Client: Which surface of the target does this minibinder cover?

Consultant: It lies across several strands and their neighbouring loops on a CHC2 zinc finger domain-containing protein from Leptospira. Every structure and binding verdict here comes from computation, not experiment.

Client: The target sequence is: MSNRPRPTLDDLKRTVDLVALIRSYGIELKGHGKNFVGRCPFHEDRTPSFIVTPSKNLWHCMGACQTGGSAIDFVMKKEGLRIRDAILKLKKIQNTTSIERKKKQIQAPTPEKE

The 90-residue starting binder is: SLVDRIVKNLEKMDRDKFIKFKVLTALQLFDDGIDPNEISYNLKRATKGYKVMKRTGSKSKLKRELRLIEKRMGKHFMRVMARTAKKVAQ

In silico complex, binder last:
Amino acid sequence: MSNRPRPTLDDLKRTVDLVALIRSYGIELKGHGKNFVGRCPFHEDRTPSFIVTPSKNLWHCMGACQTGGSAIDFVMKKEGLRIRDAILKLKKIQNTTSIERKKKQIQAPTPEKE
Amino acid sequence: SLVDRIVKNLEKMDRDKFIKFKVLTALQLFDDGIDPNEISYNLKRATKGYKVMKRTGSKSKLKRELRLIEKRMGKHFMRVMARTAKKVAQ
């Protein structure tokens, strides 16, 4: 399967809405400039230390974990999944989101610009 | 020096303030376009020096780490650290 476009690791890392993904696990994220901040889901801290940087599609914990990564890394760590299972889960989530967005655009009064 | 200013203000911080300092420093540097992984690495090094200072009173490791951060990342990184440390320490 080497010659046709498939979602690669890099495509998933770039295109997954990381803020929405993290929020889907029930994690509160508050905007702070171009970034989002919340409490780290991987350790307990009194001070919000978990930063999501949408422009780079990365997260970082500045508290006890002092770790970071992509959406793939987040899912692996949060759910205890191997990389392949995390990728498959993200592909499923991304496919569902794309379908729902297309349905909204079709139903809108001006679904396309001409 | 920027190193001495940073150490002076970090010395005043408890753990929660130090975490706040790291978060605010990182947020500013992310907005400045600096590689988030470089930011995380250097703040982790500073954390090691901070912990030694709080446990032992010795500032030498923290000063050494801050000098290395200045060499790696330049004056802008250090200025953001210095301004943020002053603000948080108040």

How do they meet?

Consultant: The binder's second helix rests against target V37, I51 and M62 and forms salt bridges to D45 and R46. Its third helix reaches target K56, L58, H60 and Q66. Each step is compared with the template, the best design so far.

Client: What does L27H do in the second helix?

Consultant: It is expected to hurt. Histidine keeps leucine's contacts with target H32, N35, V37 and I51 and adds a hydrogen bond to N35, but binder R15 loses its salt bridge to target D45. A polar ring may fit this partly hydrophobic patch poorly.

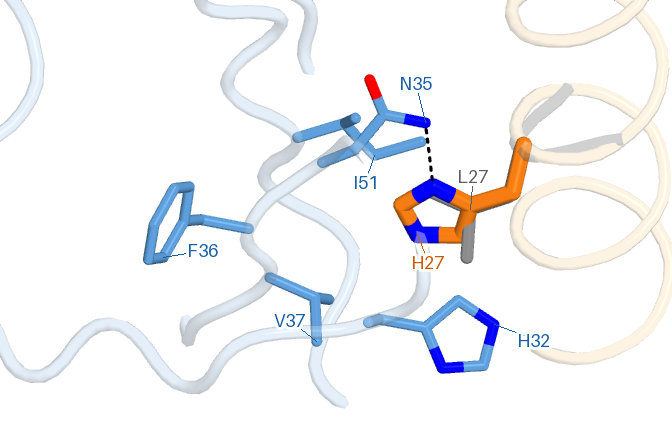
L27H beside target H32, N35, V37 and I51, with the old side chain gray, the new one orange and target residues blue. These views use one predicted model apiece and draw its polar contacts as dashes; a bond that most other predictions lack is treated as absent in the text.

Client: And K44S, in the third helix?

Consultant: Predicted binding is reduced. Lysine lies against target Q66 and hydrogen-bonds to its backbone, while serine seems too short to do either well. A new bond from binder K22 to that glutamine apparently does not compensate.

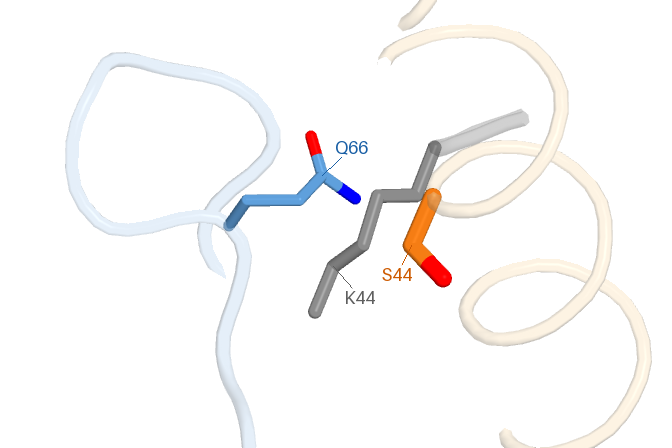
K44S with target Q66.

Client: How does V23M fare in the second helix?

Consultant: It is predicted to be tolerated, without a gain, so valine stays. Methionine adds target V37 and P48 to valine's contacts with S49, I51 and M62. Binder K44 loses its bond to the target Q66 backbone, which may offset the wider packing.

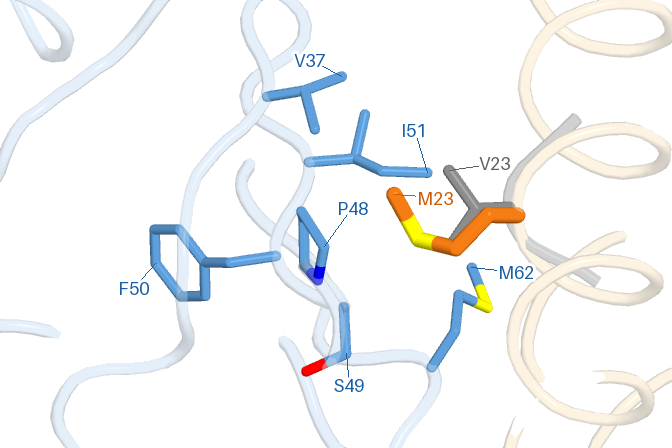
V23M among target V37, P48, S49, I51 and M62.

Client: What about F30Y, further along that helix?

Consultant: Predicted binding is essentially unchanged, and the template stands. Either ring rests on target N35 and I51, and the added hydroxyl finds no hydrogen-bond partner on the target. Binder A26 loses touch with target M62.

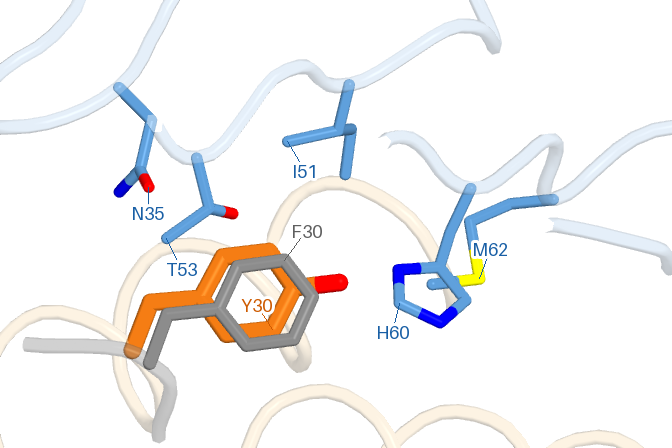
F30Y near target N35, I51 and M62.

Client: Back in the third helix, what comes of K44T?

Consultant: It ranks lower. Like serine, threonine only grazes target Q66 and lacks lysine's bond to its backbone. In this template, a short hydroxyl side chain appears to be a poor substitute for lysine's reach.

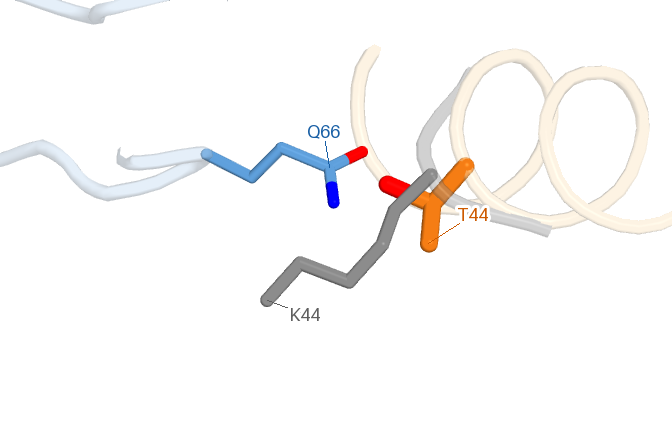
K44T beside target Q66.

Client: How does L27Y compare?

Consultant: Predicted affinity decreases. Tyrosine gives up target N35 and hydrogen-bonds to the P48 backbone. Binder K22, F30 and P36 gain contacts, but the R15 salt bridge goes, as does the packing of binder I19 on target T47. Both rings tried here cost that salt bridge, suggesting that their bulk disturbs how the helix sits.

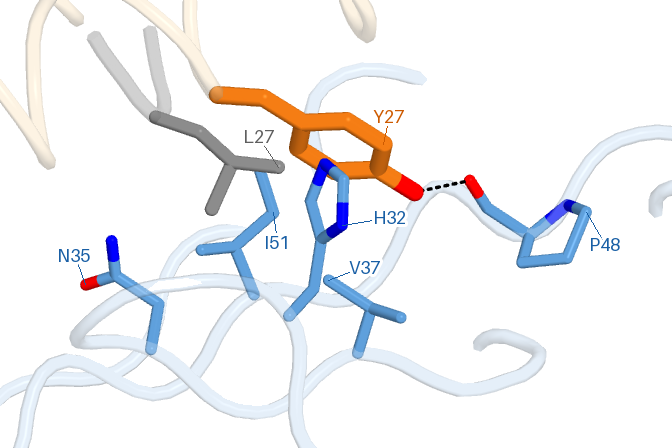
L27Y with target H32, N35, V37, P48 and I51.

Client: And L27V at the same position?

Consultant: Predicted binding is improved, and this becomes the template. Valine retains target H32, N35 and I51, and its backbone hydrogen-bonds to N35. Binder V23 takes over the contact with target V37. A smaller hydrophobic side chain probably lets the helix settle against the strands.

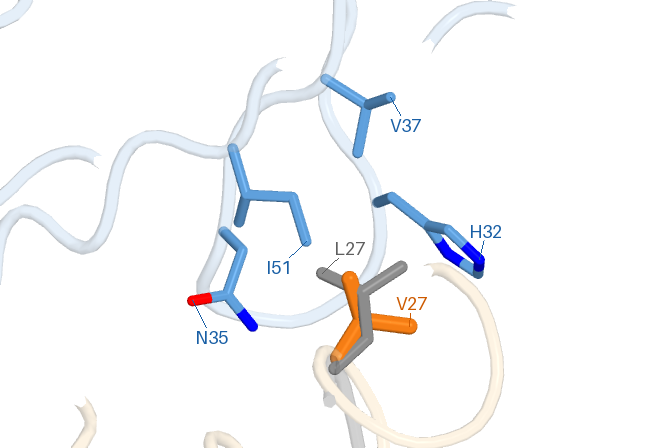
L27V beside target H32, N35, V37 and I51.

Client: What happens with S40H in the third helix?

Consultant: It is expected to help and is carried forward. Serine hardly reaches target H60, whereas histidine fits against H60, M62, Q66 and T67 and hydrogen-bonds to the C61 backbone. Binder P36 trades target L58 for H60, and binder K44 and T47 lose hydrogen bonds to target Q66. Filling this space with a ring that can both pack and bond seems to outweigh those losses.

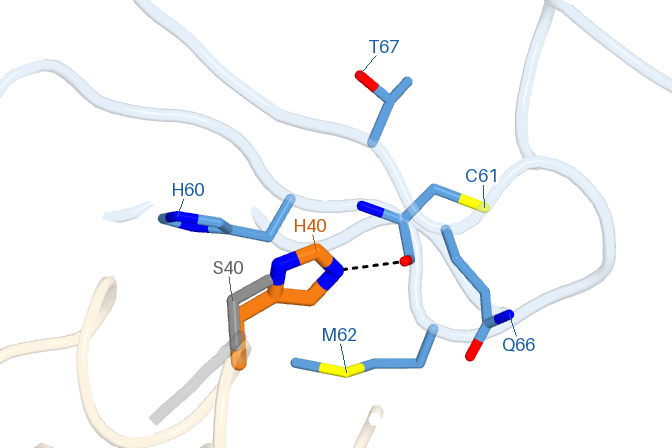
S40H among target H60, C61, M62, Q66 and T67.

Client: What of binder T47N, further along that helix?

Consultant: It ranks about level, so threonine remains. Asparagine turns a marginal contact with target Q66 into packing and a hydrogen bond. That bond may only repay the cost of taking two polar groups out of water.

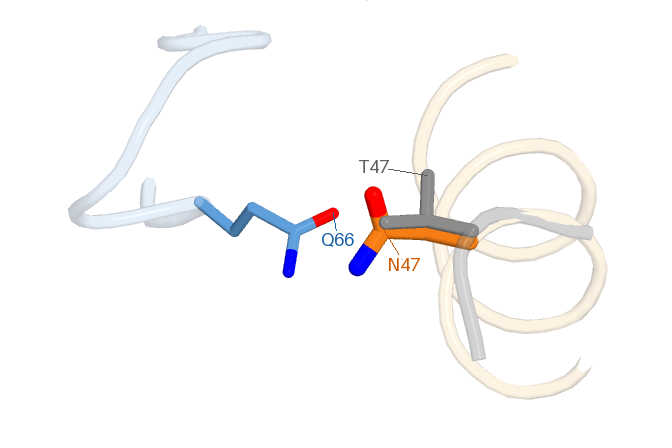
Binder T47N with target Q66.

Client: What does V23I do?

Consultant: Predicted affinity decreases sharply. Isoleucine meets the same target residues as valine, V37, S49, I51 and M62, while binder V27 loses target I51. Flexible methionine is tolerated in an earlier template, so rigid, branched bulk may be the trouble, though the contacts do not explain so large a drop.

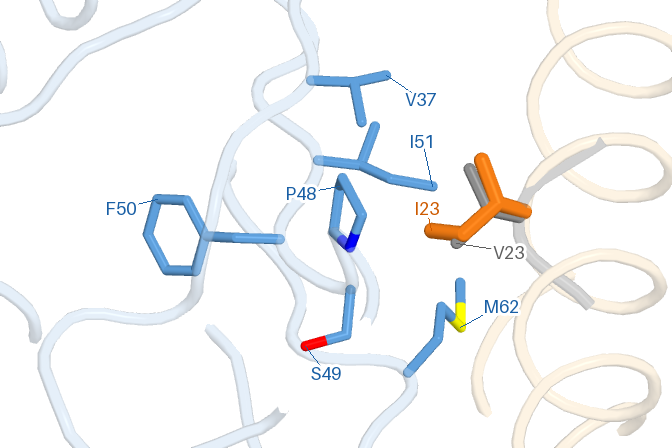
V23I among target V37, S49, I51 and M62.

Client: How does F30V turn out?

Consultant: It is predicted to be advantageous and joins the template. By this step the phenylalanine lies against target K34, T53 and K56. Valine touches N35 instead, and binder P36 picks up target T53. Since exchanging one ring for another makes little difference earlier, removing the bulk may be what allows a better fit.

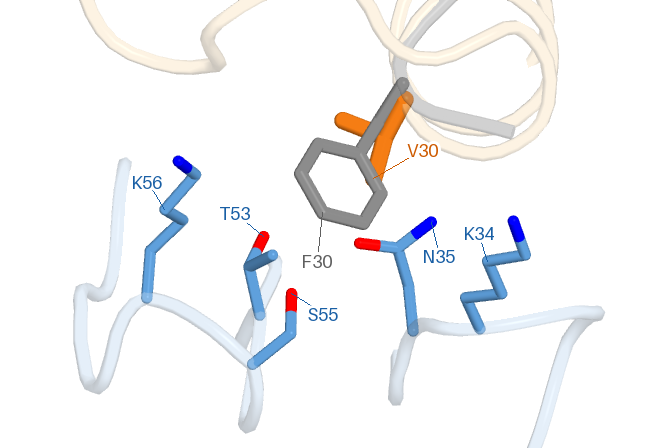
F30V near target K34, N35, T53 and K56.

Client: And N37W, in the third helix?

Consultant: Predicted affinity holds about steady, and the mutation is not kept. Tryptophan replaces a hydrogen bond to target H60 with packing across L58, H60, G68 and G69. Losses nearby may cancel that gain: binder P36 leaves target H60, and binder H40 loses both its bond to target C61 and its contact with M62.

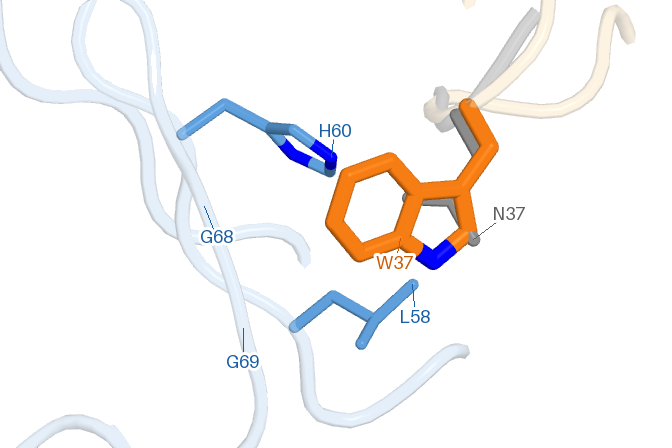
N37W with target L58, H60, G68 and G69.

Client: What is the verdict on K44M?

Consultant: It is predicted to be tolerated, but lysine stays. Methionine merely brushes target Q66. Lysine still packs there but has already lost its backbone hydrogen bond in this template, which may explain why replacing it costs less than in the serine and threonine steps.

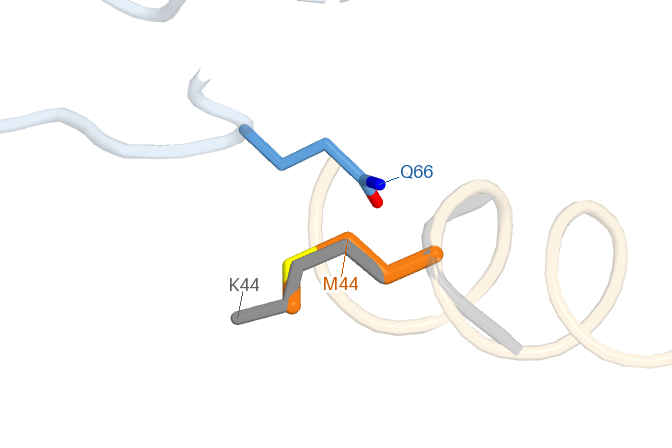
K44M beside target Q66.

Client: What about D16T, early in the second helix?

Consultant: Predicted binding is about the same, so aspartate is retained. The salt bridge to target R46 disappears, leaving a faint contact with target T47. Salt bridges open to water often contribute little, which could apply here.

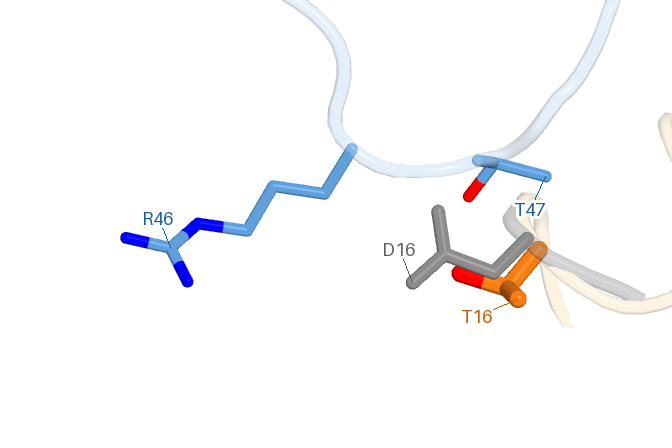
D16T near target R46 and T47.

Client: And D16L?

Consultant: It too ranks alongside the template and is not adopted. Leucine gives up the same bridge and only skims target D45 and T47. With polar and hydrophobic replacements both tolerated, the charge looks dispensable.

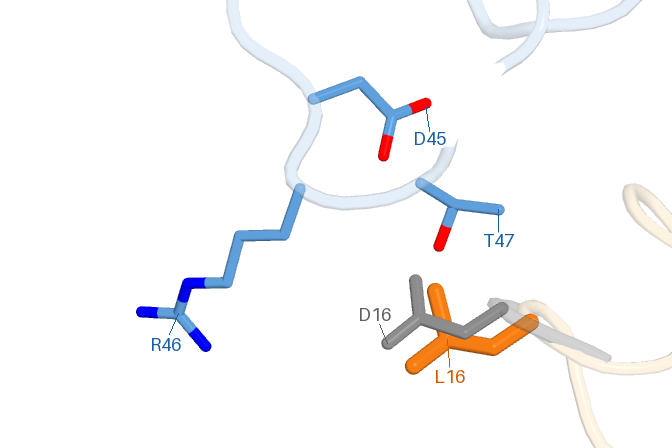
D16L near target D45, R46 and T47.

Client: What does I19N do, one turn along?

Consultant: It is predicted to be severely damaging. Isoleucine sits against target T47, S49 and G63, but asparagine holds no lasting contact and the binder shifts. Binder R15 loses its salt bridge, and binder K22 loses its packing and hydrogen bond with target M62, although binder A26 and I39 now reach that methionine. This suggests that I19 is a hydrophobic anchor for its helix.

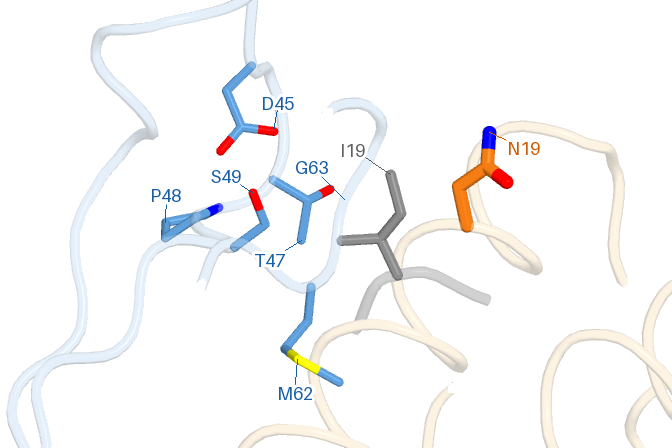
I19N with target D45, T47, S49, M62 and G63.

Client: Which design is best overall?

Consultant: The one carrying L27V, F30V and S40H, which ranks far higher than the start and has a confidently predicted interface. Its sequence is: SLVDRIVKNLEKMDRDKFIKFKVLTAVQLVDDGIDPNEIHYNLKRATKGYKVMKRTGSKSKLKRELRLIEKRMGKHFMRVMARTAKKVAQ

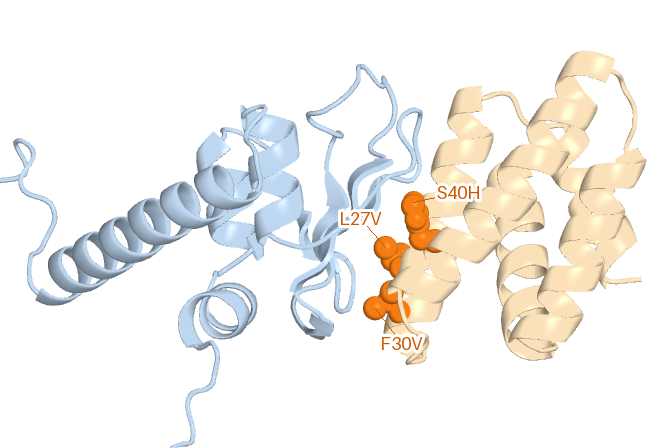
The final complex, with the target pale blue, the binder pale orange and the side chains changed by L27V, F30V and S40H as orange spheres.

Client: So what does this target want from a binder?

Consultant: The predictions favor closely fitted aliphatic side chains along the binder's second helix: isoleucine at 19 against target T47, S49 and G63, valine at 23 over I51 and M62, and valines at 27 and 30 beside N35. On the third helix they favor histidine at 40, packing around target H60 and M62 and bonding to the C61 backbone. The bonds from binder R15 to target D45 and from binder K22 to target M62 look worth preserving, though neither binder residue is mutated directly.

They argue against a small polar residue at binder position 19, isoleucine at 23, rings at 27, and short polar residues at 44 while lysine there bonds to the target backbone. Binder positions 16, 37 and 47 accept the replacements tried without a predicted gain, even where these add contacts.